Engineer: The target is an actinomycete LuxR family transcriptional regulator, possibly just one domain of it: MLGQQIVDDPCLTSDEIRLLAQIASGVTADVAARRLELSARTLRRRLRHICDRIGVNTPIEAVVWAARRQLI

The starting nanobody, numbered sequentially along its chain, is: QVQLQESGGGVVGPGGSLRLACAFSGRTDGIVINAWFRQTPGEERDFVAAILPIYGLKSYGDFVEGRFTITRDNAKNTVNLQMNFLKPEDTADYYCAALAPVGPNKLDIYWGQGTQVTVSS

The predicted pose of the binder on its target:
């Protein structure tokens, strides 16, 4: 990861990577929230913040973005 | 273990339409996301569209502006990109991609070979 310096690409936290991995597993937001011990509202808000920070529109696009960078 | 083959590229005038298809073969039952990207020389691949087949959820890059539609045909093991109202700036190599799990919290991306779309004025 650190060997590829993309100035505008933010670093995701381990918690954020786990959020995206749950979405990629195909479970609902409610199931993902339970697994991560978050409320569904908090999960959706964190996904929105991730999307805004990396410049994508949806959690699906965020999963694709992360997979391209081998974060998940 | 997943192979992808694009088709449907070509030359079209501005405002025209093209339909790209991507056929999957191999171990296709593990695919969780299908996507399209495009690339111009010297640039990274830009996101065009994605579909999460289990829920039918779709996402598009901002530049699409409602002009493209991604669909998945599970019976034919294909994903398609209908492109309408094409502009010269849509000229690019278009690649399909499939994302599939290879371990806990780990995805691989499988890429096709690309199909050229040229929109000439």
């Amino acid at each position: 990861m650190l060997g590829q310096q993309i100035v505008d690409d933010p670093c995701l936290t381990s918690d954020e990577i786990r959020l995206l991995a749950q979405i990629a597993s195909g479970v609902t937001a409610d199931v993902a929230a339970r697994r991560l011990e978050l409320s569904a509202r908090t999960l959706r808000r964190r996904l929105r913040h991730i999307c805004d920070r990396i410049g994508v529109n949806t959690p699906i696009e965020a999963v694709v973005w992360a997979a391209r960078r081998q974060l998940i | 273990q997943v192979q992808l083959q694009e088709s449907g590229g070509g030359v079209v005038g501005p405002g025209g339409s093209l339909r790209l298809a991507c056929a999957f073969s191999g171990r296709t039952d593990g695919i969780v996301i299908n996507a399209w990207f495009r690339q111009t020389p010297g640039e990274e691949r830009d996101f065009v569209a994605a579909i999460l087949p289990i829920y039918g959820l779709k996402s598009y890059g901002d530049f699409v502006e409602g002009r493209f539609t991604i669909t998945r045909d599970n019976a034919k093991n294909t994903v398609n990109l209908q492109m309408n109202f094409l502009k010269p700036e849509d000229t690019a190599d278009y690649y399909c991609a499939a994302l599939a799990p290879v371990g806990p919290n780990k995805l691989d991306i499988y890429w096709g070979q690309g199909t050229q779309v040229t929109v000439s004025s």

How does it sit?

Analyst: Every structure and outcome here is a model prediction, and experiments might show something different. The binder's I33, F37, L52, L57 and L99 cover a hydrophobic helical patch formed by target I60, V63 and V64. In CDR3, L107 lies against target A24 and A67, and I109 against A67 and R68. Binder Y55, S59, D62 and R45 add hydrogen bonds around the edges.

Engineer: What happens with L57F and K106H?

Analyst: The variant scores level with the starting design, which remains the incumbent. CDR2 position 57 still rests on target I60, and CDR3 position 106 on target I72. The rings find no new partners.

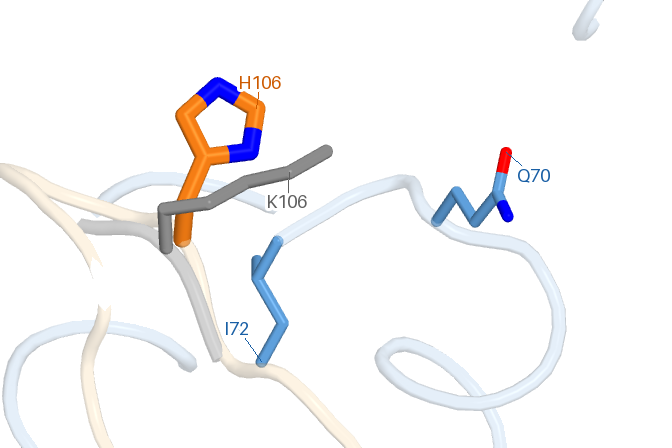
K106H near target Q70 and I72, with the old side chain gray, the new one orange and target residues blue. Dashes in these pictures mark polar contacts in a single prediction; the description keeps to bonds found in a majority of the models.

Engineer: And S59G with L99F?

Analyst: This also ties with the incumbent. Glycine removes the CDR2 serine's hydrogen bonds to target T58 and E61. F99 adds target A67 to its V64 contact, while binder I33 loses V64 and L52 loses I60. Gains and losses may cancel.

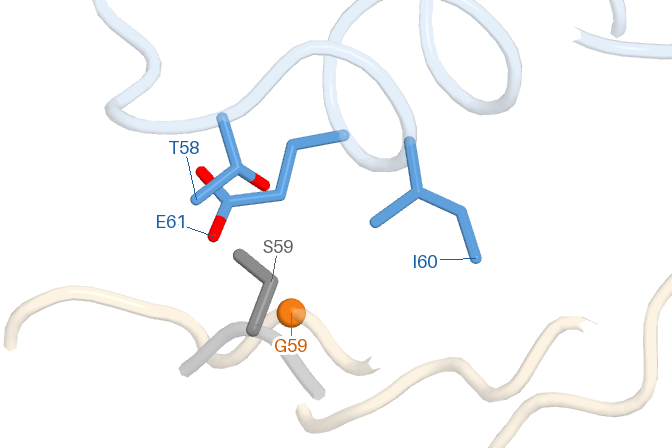
S59G beside target T58, I60 and E61.

Engineer: What about K58L and L107V?

Analyst: The pair scores about the same, so neither is kept. Binder position 58, previously without a steady partner, only grazes target I60. The shorter V107 touches target A67 and I72 but gives up A24 and the backbone hydrogen bond with I72.

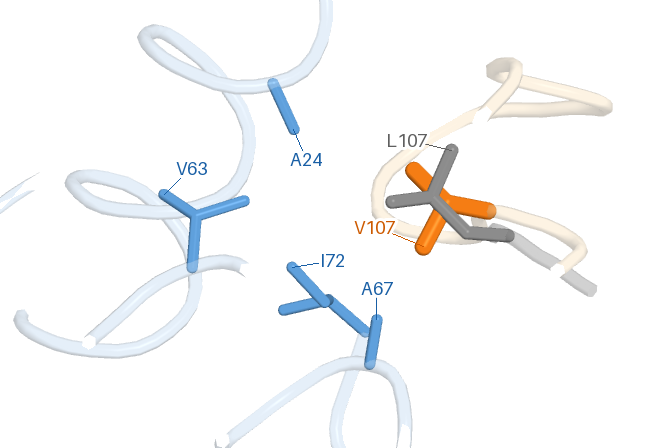
L107V among target A24, V63, A67 and I72.

Engineer: How do L57E and L107F fare?

Analyst: They score above the incumbent, and both carry forward. F107 gives up target A67 and the backbone bond to I72, but spreads across A21, A24, S25 and I72. Small helix residues plausibly leave room for a broad ring. E57 meets target I60 as leucine did, so the contacts point toward F107, though neither mutation is isolated.

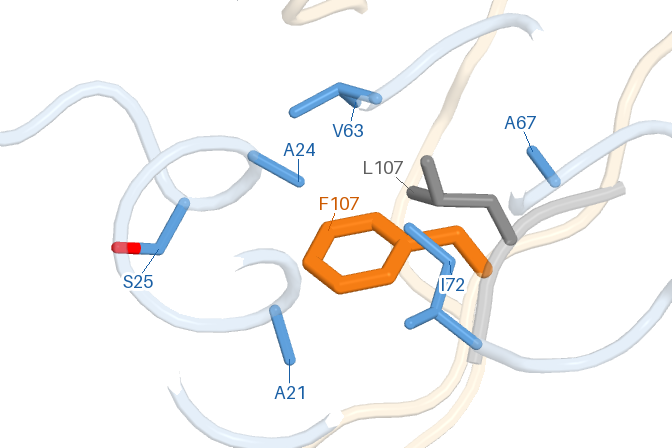
L107F with target A21, A24, S25, V63, A67 and I72.

Engineer: What do I33M and K106I do?

Analyst: That variant scores below the incumbent. In CDR1, methionine keeps target I60 and V64 but loses V63, suggesting that isoleucine's branched shape fits this patch better. Binder position 106 only brushes target I72 with either side chain.

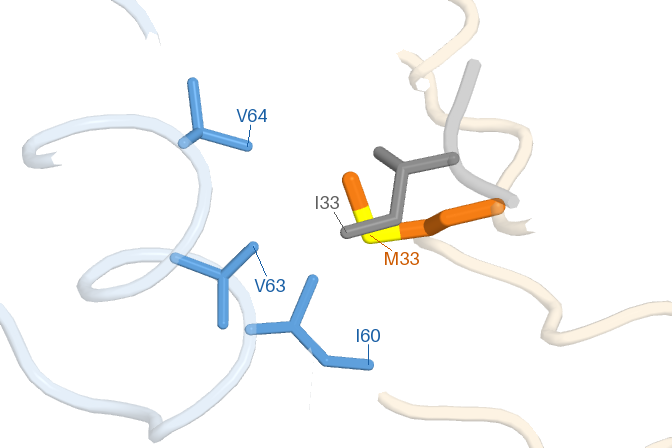
I33M against target I60, V63 and V64.

Engineer: And L52I with F107I?

Analyst: It too falls below the incumbent. Binder position 52 holds target I60 either way. I107 keeps target A24 and I72 and picks up A67, but drops A21 and S25. Losing the ring's reach along that helix is the likelier cost.

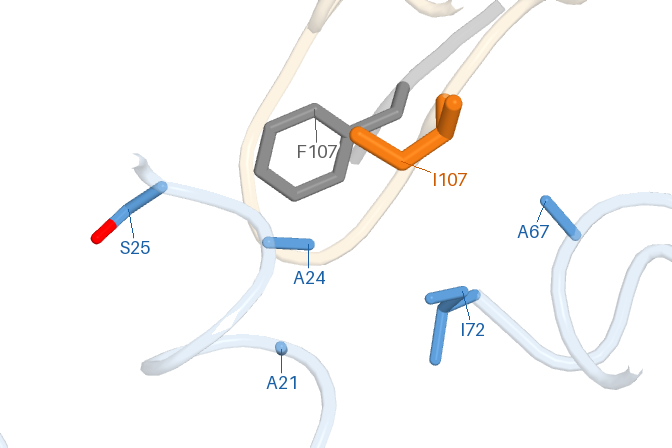
F107I near target A21, A24, S25, A67 and I72.

Engineer: What comes of V32I and F107N?

Analyst: They score far below the incumbent, and the predictions settle on no reliable binding arrangement, so there are no new contacts to read. Binder V32 only skims target A24 and S25 in the incumbent. Replacing F107 with a small polar amide probably sacrifices nonpolar burial, but V32I may contribute.

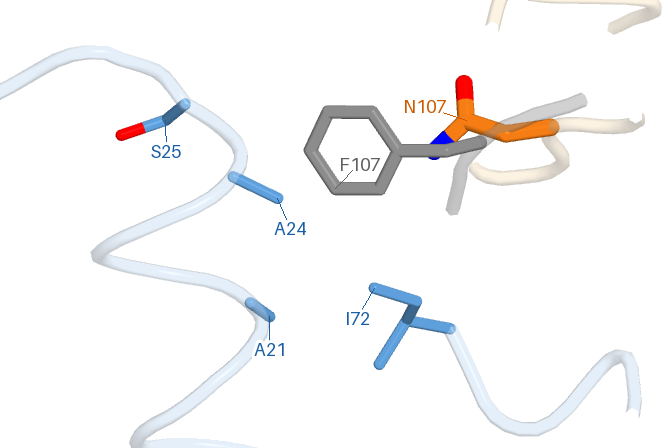
F107N with target A21, A24, S25 and I72.

Engineer: How about V32I with I33E?

Analyst: Again the variant lands far below the incumbent, with its placement uncertain. Glutamate would put a charge where isoleucine meets target I60, V63 and V64, and burying an unpaired charge is costly. Still, V32I appears in both variants that lose their pose, so it cannot be cleared.

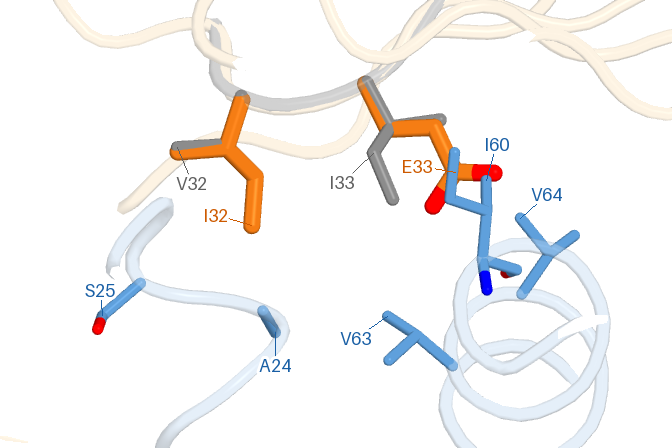
I33E and V32I laid onto the earlier design's pose, near target A24, S25, I60, V63 and V64.

Engineer: What of V32T and I109L?

Analyst: This pair scores above the incumbent and replaces it. Threonine is about valine's size, but its hydroxyl hydrogen-bonds to the backbone of target A24, and it settles against S25. L109 keeps target R68 and releases A67, while binder L99 moves from A67 to A24. The new hydrogen bond is an appealing explanation, but the credit cannot be divided.

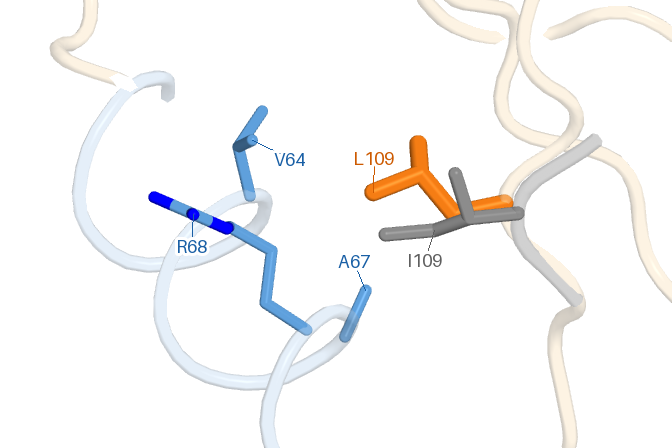
I109L beside target V64, A67 and R68.

Engineer: And Y55R with L99F?

Analyst: They score far below the incumbent. In CDR2, arginine keeps target T28 but loses the tyrosine's contact with V27. F99 leaves target A24 for V63, V64 and A67. Meanwhile binder I33 loses V63, and framework F37 and R45 both lose target R68. L99F appears earlier in a tie, so the damage may come from Y55R or from the ring's changed surroundings.

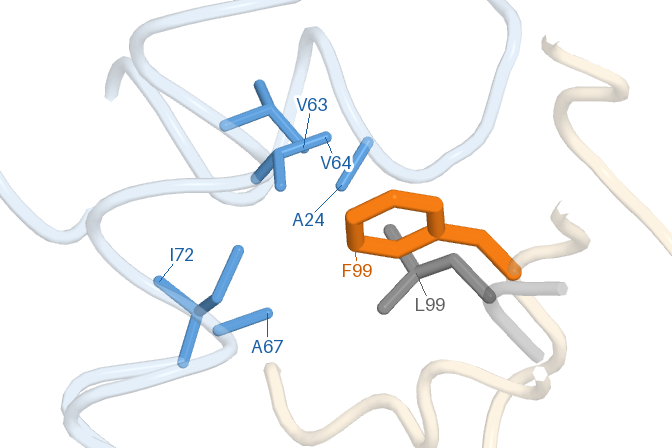
L99F among target A24, V63, V64, A67 and I72.

Engineer: What does P53L do alone?

Analyst: It scores on a par with the incumbent and is not retained. Neither side chain at this CDR2 position has a lasting contact with the target, which fits the indifference.

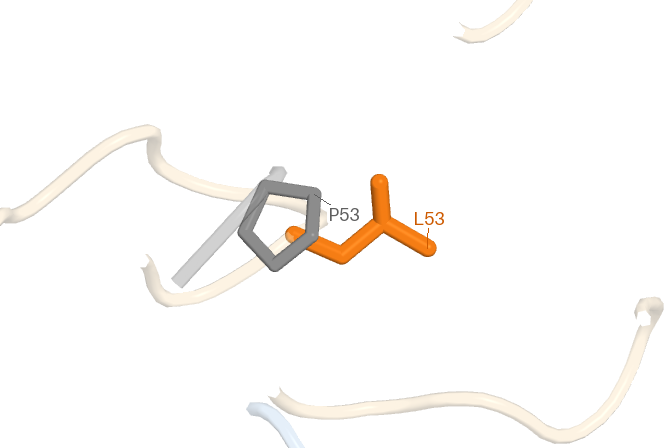
P53L, with no target residue close enough to be drawn.

Engineer: And L52M alone?

Analyst: It scores above the incumbent and is carried forward. By now binder L52 rests on target G26 rather than I60, and methionine reaches both. Its longer, flexible side chain seems suited to bridging the target's loop and helix. Here the gain belongs to a single mutation.

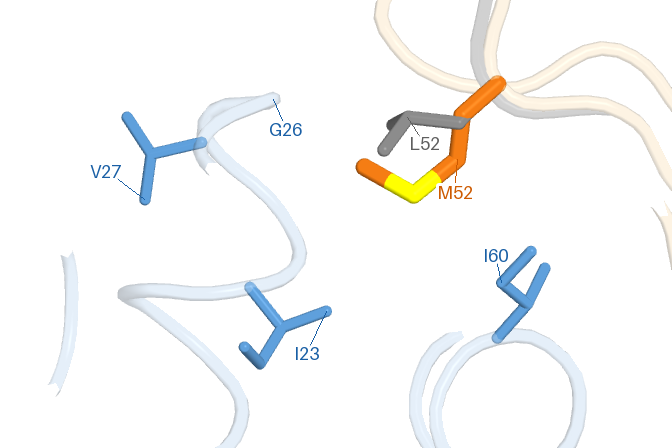
L52M with target I23, G26, V27 and I60.

Engineer: How does A50S with F107I turn out?

Analyst: The result is far below the incumbent. CDR2's S50 sits more firmly on target I60 than alanine does, but I107 loses target A21 and S25. The whole binder shifts, separating its T32 from target G26, I33 from V63 and F37 from R68. The ring may help hold the orientation.

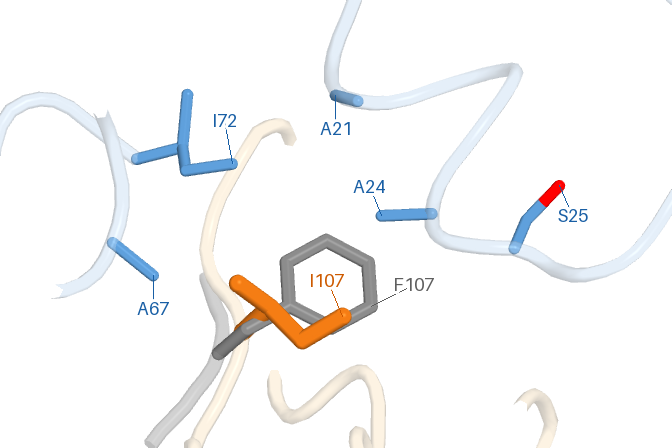
F107I alongside target A21, A24, S25, A67 and I72.

Engineer: What about I54S?

Analyst: The variant scores even with the incumbent, which stays. Both side chains merely skim target G26, so this CDR2 position seems to need little hydrophobic bulk.

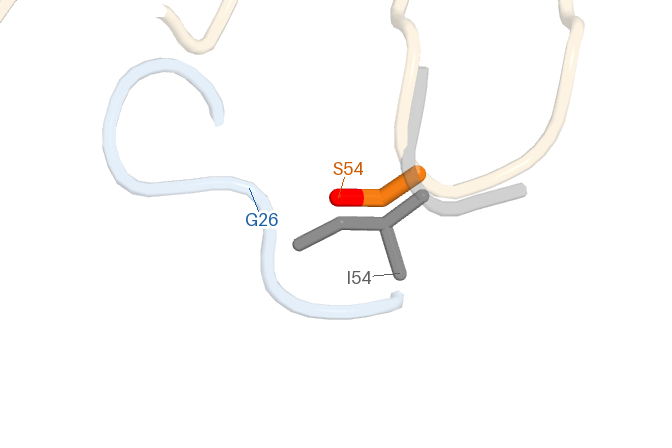
I54S near target G26.

Engineer: And N105A with L109W?

Analyst: Together they score below the incumbent. Alanine loosens CDR3's hold on target A21. Tryptophan adds target V64 and A67 to R68, but binder T32 loses G26, I33 loses I60, and L99 trades A24 for A67. The large ring may unsettle its neighbours, though the lost asparagine could matter too.

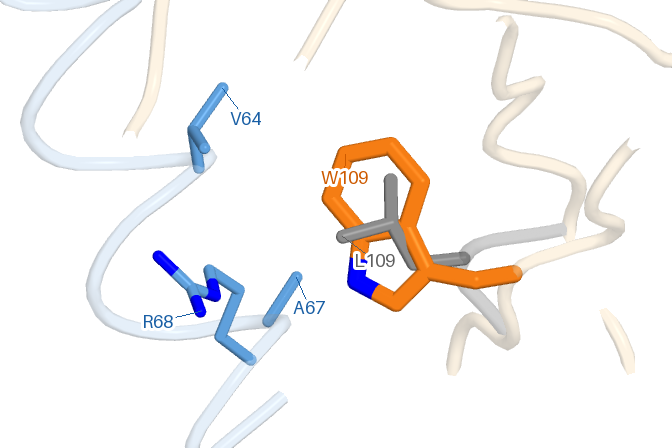
L109W against target V64, A67 and R68.

Engineer: What happens with I33L and F107I?

Analyst: They score far below the incumbent. L33 retains only target V64, losing I60 and V63, and I107 retains only A24. Binder M52 also loses target G26, and N105 loses A21. Both side chains remain hydrophobic, so shape probably matters as well.

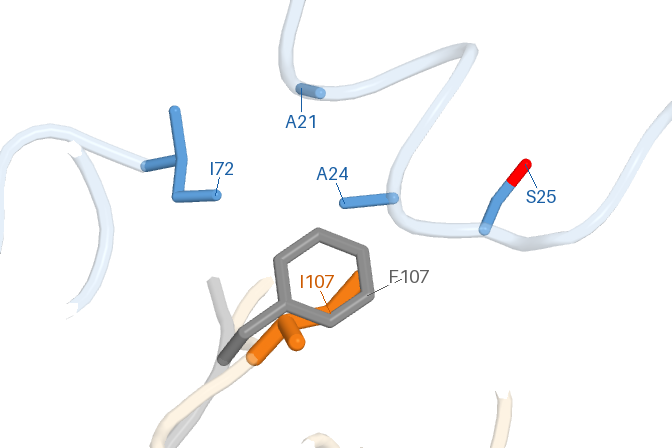
F107I by target A21, A24, S25 and I72.

Engineer: Which design is best overall?

Analyst: The one carrying V32T, L52M, L57E, L107F and I109L. It scores far above the start, with a confidently predicted interface: QVQLQESGGGVVGPGGSLRLACAFSGRTDGITINAWFRQTPGEERDFVAAIMPIYGEKSYGDFVEGRFTITRDNAKNTVNLQMNFLKPEDTADYYCAALAPVGPNKFDLYWGQGTQVTVSS

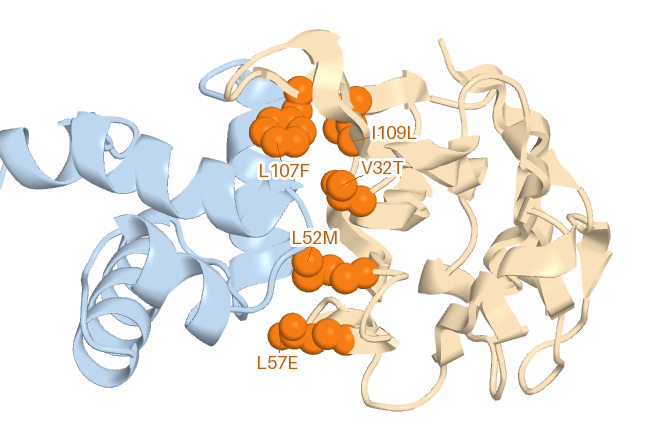
The whole final complex, with the target pale blue, the binder pale orange and side chains that differ from the start as orange spheres.

Engineer: So what does this target want from a binder?

Analyst: The predictions favor well-shaped hydrophobic side chains on two patches: isoleucine at binder 33 against target I60, V63 and V64, and phenylalanine at 107 across target A21, A24, S25 and I72. Every variant replacing either scores lower, though always alongside another mutation. The best isolated evidence supports methionine at 52, spanning target G26 and I60.

Around these, the favored design has a small hydrogen-bonding threonine at 32 by target A24, tyrosine at 55 on V27 and T28, and leucines at 99 and 109 on A24 and R68. Its framework F37 and R45 also hold target R68, while S59 and D62 hydrogen-bond to target T58 and N57. Binder 53 and 54 tolerate the changes tried, and 57 appears permissive.

The predictions argue against charge at 33 or a smaller side chain replacing F107, and suggest caution with isoleucine at 32, arginine at 55 and extra bulk at 99 or 109 that disturbs existing contacts.